# Side-chain recognition between a minibinder and a Nocardia NUDIX protein

The target was a NUDIX domain-containing protein from Nocardia.

Target sequence: MATTAEGSNIIIHNSQDQILLFLRDEKPEIPCPGMWALLGGYREPGESPQQCVIREIKEEIGVVLDPETVTHHCTRERHWGLLEHTFKTRLDLDINTITLTEGQRLGWFSEADIASTTLGFEENEMLAEYFEQNRRQ

Starting minibinder sequence: MSKPEEIAQLLKEELPKVSPEEAENALEVIRAKENWQKAFELIAEKPIDGRIRSILFSIVDFGGSVEGYIEVVKEVIEELKRRQ

In silico complex, binder last:
Amino acid sequence: MATTAEGSNIIIHNSQDQILLFLRDEKPEIPCPGMWALLGGYREPGESPQQCVIREIKEEIGVVLDPETVTHHCTRERHWGLLEHTFKTRLDLDINTITLTEGQRLGWFSEADIASTTLGFEENEMLAEYFEQNRRQ
Amino acid sequence: MSKPEEIAQLLKEELPKVSPEEAENALEVIRAKENWQKAFELIAEKPIDGRIRSILFSIVDFGGSVEGYIEVVKEVIEELKRRQ
């Protein structure tokens, strides 16, 4: 059986009720150029989905997430052929001190900010559902 | 190690494990990278091992020059054909 292509991203939710997004490069040859999106990447051989997202965050922003705090939010089969695992964690970061290795910059987005911004990779609906679930807890 | 170097190393490690047809399909995706919509379409349509597909998504998503990836893939394809 062929293995499915997989990726992982993460909702980093701070104490001010905002989530961390990054502004993608303006390169026209990449998907969603110049759009805000969740940090993440694609699974490498031998990784679990959680290991994938922890590695990507370390590579992209230099932050070592605590695996005990990183929990699964949802898994979606995307229409472009990717099985996408979204994780979540509560974490305060000072993004002014972080060097982003890919993309233009980091930003904190409230639920209202997300509602007024078309995000890359069709993430708006999933994040709206995340905030709705978070309110019920 | 830089992201392009990581990707190239993954290709070197994983492509020898697939058929020559799958490696040729991967090369086709890499050559289409400047048109990401076509590249995604090819990834979804062509018979390619899922681990290779994950690497291909990284290539398309990262952007930039593909010349190094093309060289790696061509070398692997040549080796696979010699084993036939």

All structures and binding effects described here were predicted by computer, and none was measured in an experiment.

## Helices 3 and 4 and the surface around target Y42 and W80

The first variant swapped E to D at position 34, in a binder loop, and F to D at position 40, in helix 3. Predicted binding was greatly reduced. E34 had only grazed target E29, whereas F40 had rested against target P31 and W80. The variant could not be placed reliably on the target. Replacing a ring with a carboxylate beside nonpolar groups was the likelier cause, although the two swaps were not separated.

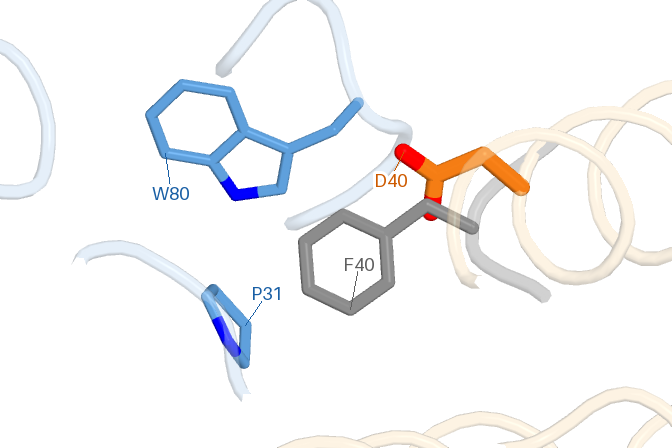
F to D at position 40 is overlaid on the parent pose near target P31 and W80, with the old side chain gray, the new one orange and target residues blue. Each close-up shows one of several predicted models, with close polar atoms joined by dashes; the text goes by what most predictions agree on, which may be fewer bonds.

Swapping D to F at position 61, in helix 4, also greatly reduced predicted binding. D61 had formed a salt bridge with target R24 while lying against target Y42. No dependable arrangement emerged for the variant, plausibly because a phenyl ring could not replace that charge pair.

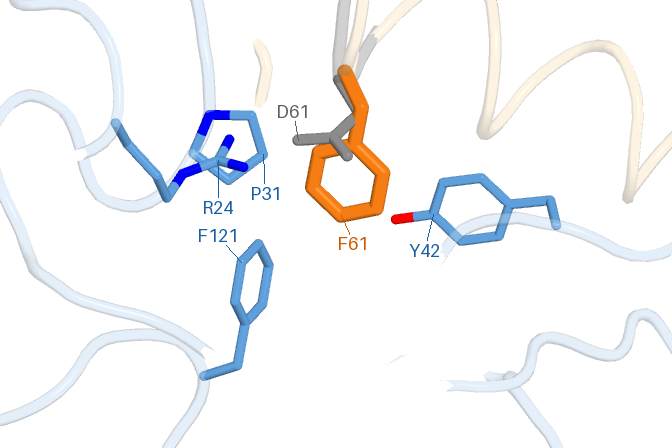
D to F at position 61 is overlaid on the parent pose among target R24, P31, Y42 and F121.

With A to V at position 44, in helix 3, and F to N at position 57, in helix 4, predicted binding was sharply reduced. A44 had scarcely reached target W80, but F57 had nestled among target A5, Y42, W80, G81 and L82. A small polar amide would fill that space poorly. The variant's placement was uncertain, however, and the bulkier valine may have contributed.

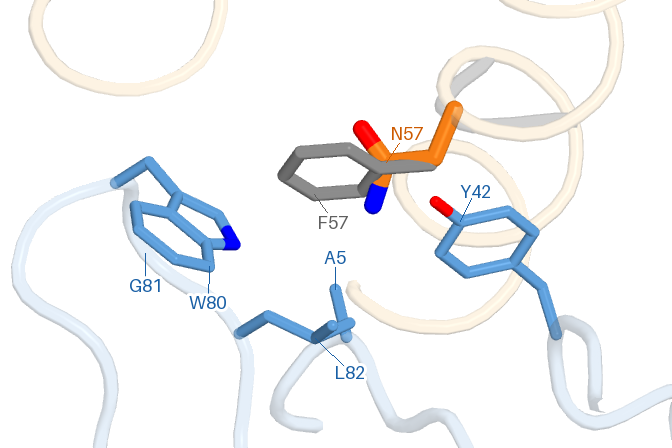
F to N at position 57 is overlaid on the parent pose among target A5, Y42, W80, G81 and L82.

Two swaps in helix 4, G to L at position 50 and S to K at position 54, together reduced predicted binding by a wide margin. The backbone of G50 had hydrogen-bonded to target T3, and S54 to the backbone of target E6. Small residues let chains approach closely, so larger ones may have crowded this spot, though no trustworthy complex was available to show it.

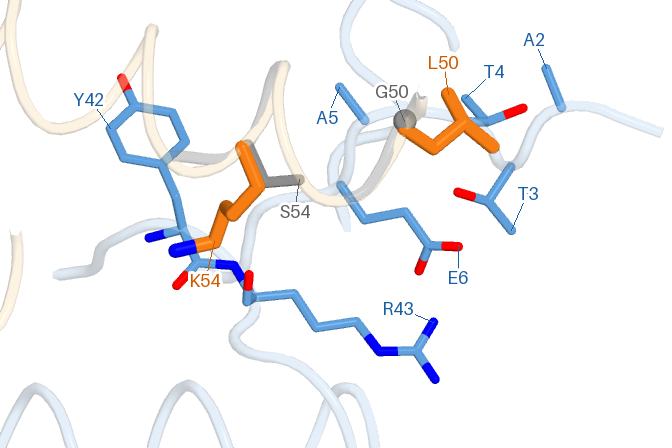
G to L at position 50 and S to K at position 54 are overlaid on the parent pose near target A2 through E6, Y42 and R43.

A swap of S to V at position 58, one turn along helix 4, reduced predicted binding. Valine leaned on target Y42, which serine had only brushed. Elsewhere, binder K3 lost its salt bridge to target E59 and its proximity to the like-charged target R55. The branched side chain may have shifted the binder, gaining a local contact at a distant cost.

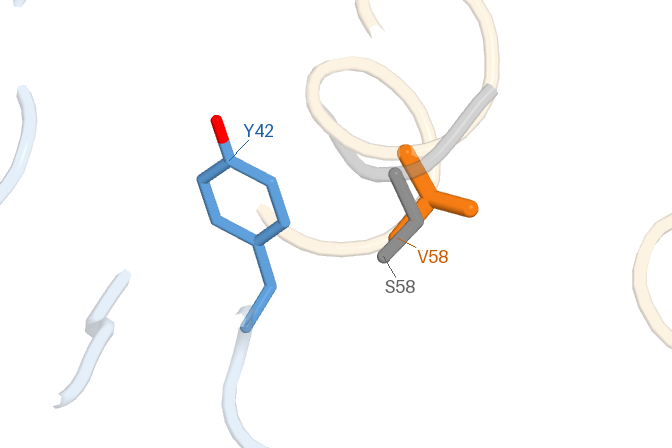
S to V at position 58 is shown beside target Y42.

Predicted binding was essentially unchanged by F to R at position 62, also in helix 4. The backbone hydrogen bond to target K27 survived, but the contact with target E102 did not. Binder M1 now touched E102 and made backbone hydrogen bonds with target E56 and E60, while binder K3 again left target R55 and E59. Gains and losses may have cancelled, and the starting design remained the parent sequence.

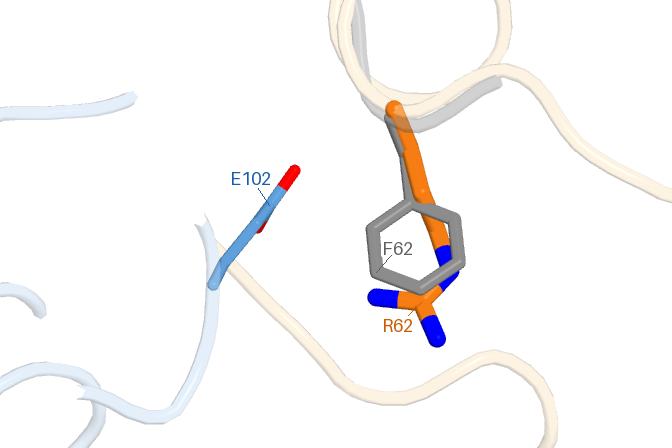
F to R at position 62 is shown beside target E102.

## Helix 1 and the loop near target E29

In helix 1, E to M at position 14 left predicted binding about the same. Both side chains lay against target P45, suggesting that this contact relied on their carbon atoms more than on charge.

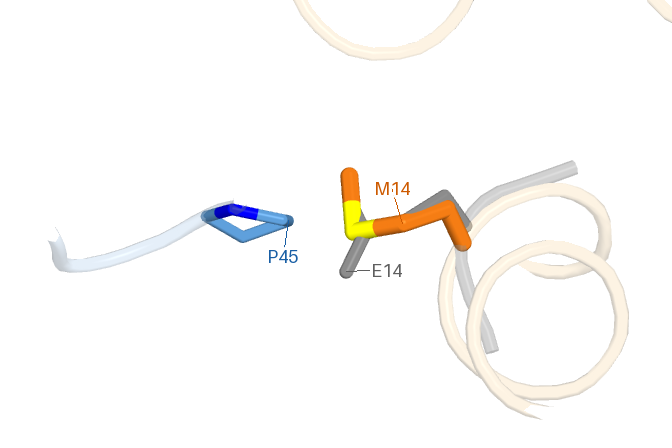
E to M at position 14 is shown beside target P45.

The variant with E to S at position 6, also in helix 1, showed no appreciable change in predicted binding. Binder E6 had sat near two other acids, target E44 and E59, while serine made only glancing contact with E44. Removing the likely repulsion was apparently insufficient by itself.

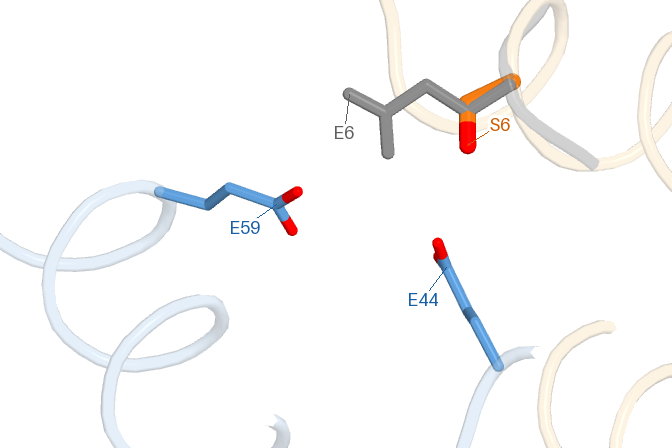
E to S at position 6 is shown with target E44 and E59.

Reversing a loop charge, E to K at position 34, left predicted binding effectively unchanged. Like glutamate, lysine only skimmed target E29. Opposite charges often gain little when they remain mobile and surrounded by water, which may have been the case here. None of these neutral swaps entered the parent sequence.

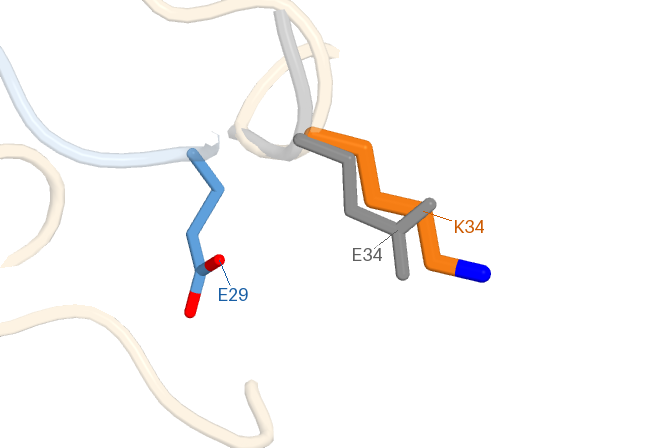
E to K at position 34 is shown near target E29.

## Target R24 and the acidic pair E44 and E59

Combining A to M at position 44 with D to H at position 61 greatly reduced predicted binding. The swaps altered both the faint contact with target W80 and the partner of target R24, and the binder found no well-defined position. Histidine, being mostly neutral, would be a poor substitute in a salt bridge, but crowding by methionine could not be excluded.

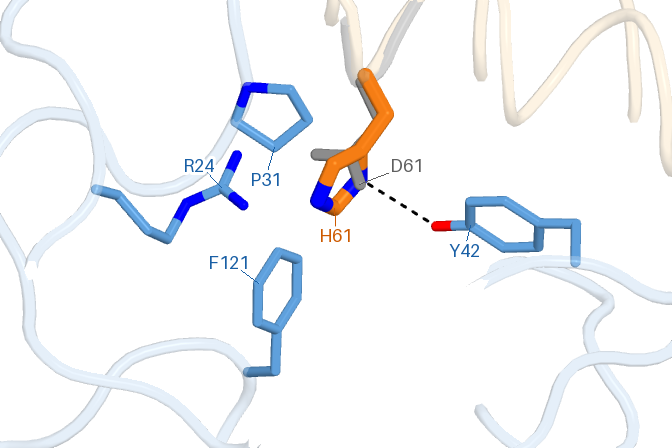
D to H at position 61 is shown with target R24, P31, Y42 and F121.

On its own, D to M at position 61 reduced predicted binding severely. Again no reliable complex formed. Methionine is flexible and could in principle lie against target Y42, so the result pointed more to the missing negative charge beside target R24 than to the shape of any one replacement.

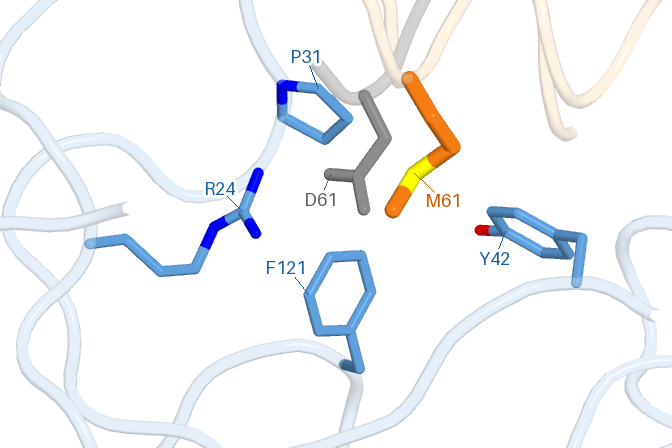
D to M at position 61 is shown with target R24, P31, Y42 and F121.

When E to R at position 6 accompanied D to F at position 61, predicted binding was reduced. R6 formed salt bridges with target E44 and E59, though it also lay near target R55. F61 settled against target P31, Y42 and F121, with a backbone hydrogen bond to target R24 in place of the salt bridge. Binder W36 and F62 lost their hydrogen bonds to target I30 and K27, respectively. The setback was milder than with F61 alone, suggesting partial compensation by R6, but the parent sequence stayed as it was.

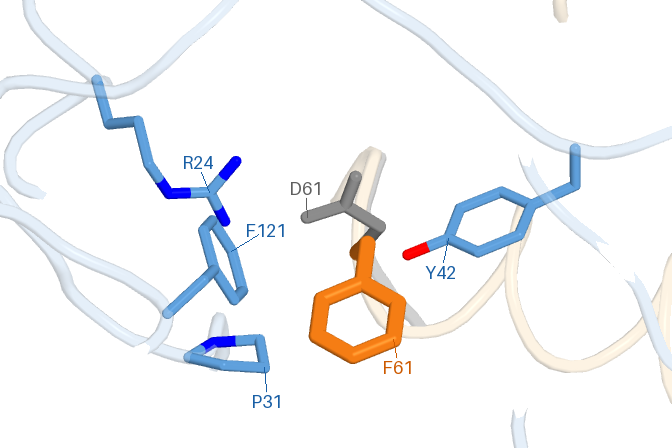
D to F at position 61 is shown among target R24, P31, Y42 and F121.

Made alone, E to R at position 6 greatly improved predicted binding. Where glutamate had faced the like charges of target E44 and E59, arginine bridged to both, apparently outweighing its nearness to the positive target R55. Since serine had made no difference here, the gain probably came from creating an attraction, beyond merely relieving repulsion. This variant, with D61 intact, became the parent sequence.

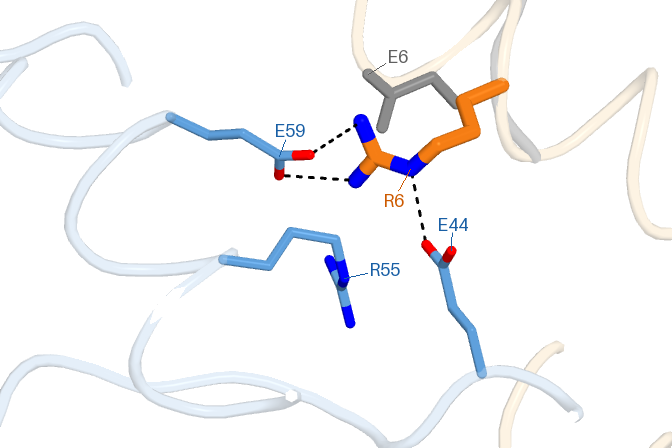
E to R at position 6 is shown with target E44, R55 and E59.

## Along helix 4, from target E102 to the target's N-terminus

The next variant paired I to L at position 55 with F to R at position 62, and predicted binding was improved. I55 had made no consistent contact, whereas leucine lightly touched target E44 and P45. R62 preserved the backbone hydrogen bond to target K27 and the contact with target E102, adding a salt bridge to the latter. Binder L10 also gained contact with target P45, and binder S58 with target Y42.

The new charge pair was a plausible contributor, but R62 had neither formed it nor helped in the starting design. Its value may have depended on R6 or L55, or leucine may have helped seat the helix. Both swaps were carried forward.

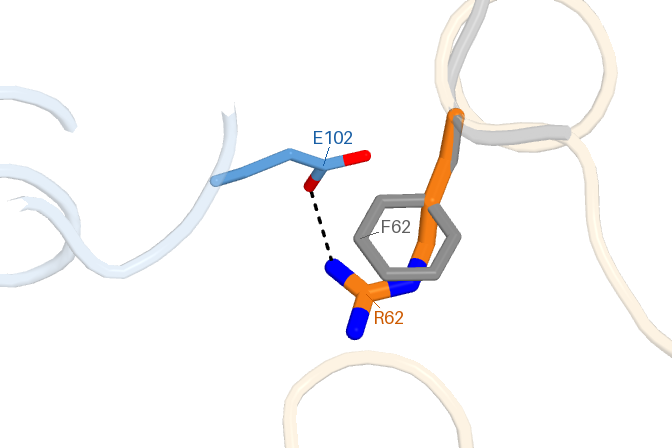
F to R at position 62 is shown with target E102.

A conservative swap, R to K at position 53, improved predicted binding and joined the parent sequence. Both side chains were positive and both rested against target A5, so the contacts did not explain the difference.

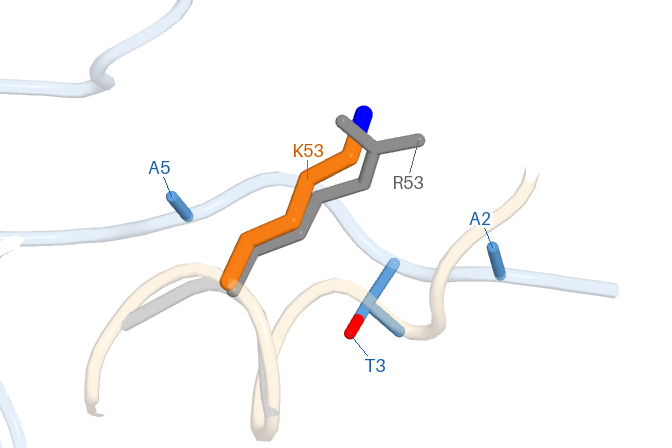
R to K at position 53 is shown near target A2, T3 and A5.

After R to N at position 51, predicted binding was about the same. R51 had no persistent partner in this parent sequence, while asparagine hydrogen-bonded to target R43 and touched target P45. The new bond may only have repaid the cost of removing water from the polar groups. The swap was not kept.

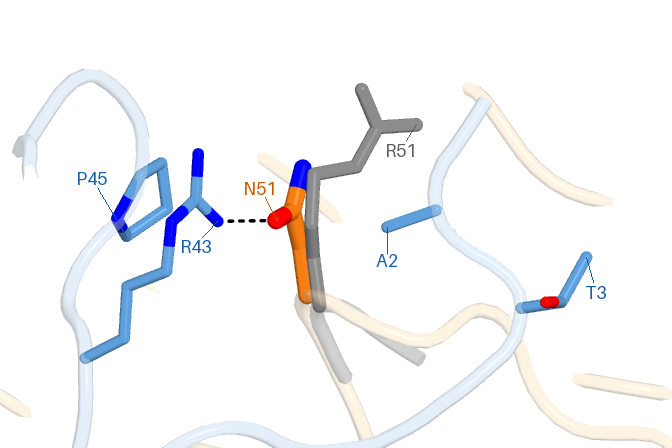
R to N at position 51 is shown with target A2, T3, R43 and P45.

## The interface as a whole

The best design carried E to R at position 6, R to K at position 53, I to L at position 55 and F to R at position 62. Its predicted binding was greatly improved over the start, and its interface was modelled with confidence.

Final sequence: MSKPERIAQLLKEELPKVSPEEAENALEVIRAKENWQKAFELIAEKPIDGRIKSLLFSIVDRGGSVEGYIEVVKEVIEELKRRQ

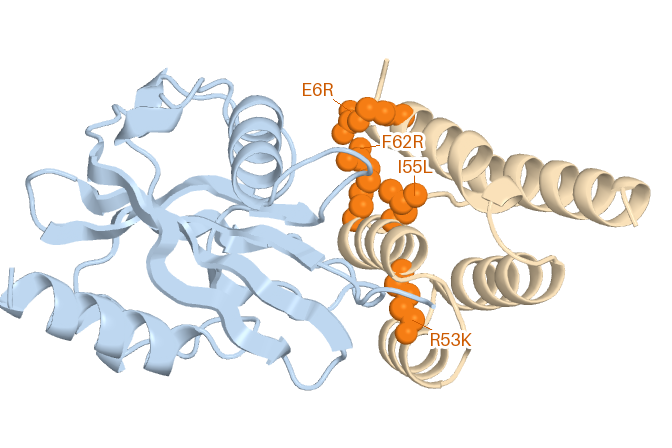
The whole final complex is shown with the target pale blue, the binder pale orange and the side chains that differ from the start as orange spheres.

The predictions favored matched charges at two binder positions above all: arginine at 6, facing target E44 and E59, and aspartate at 61, facing target R24. Binder K3, which was never varied, added salt bridges to target E56 and E59. Arginine at 62, beside target E102, was favored in combination with leucine at 55, and lysine was preferred to arginine at 53.

The modelled interface also rested on the binder's aromatic rings: W36 against target E29 through P31, F40 against target P31 and W80, and F57 against target A5, Y42 and W80. The evidence for F40 and F57 came from paired swaps, as did that for small residues at 50 and 54, and W36 went untested. Positions 14, 34 and 51 tolerated the single swaps tried.

The predictions argued against removing the acid at 61, replacing the rings at 40 and 57 with small polar groups, and adding bulk at 50 and 54 together or at 58. Extra nonpolar contact did not raise predicted binding when it came at the expense of an existing salt bridge.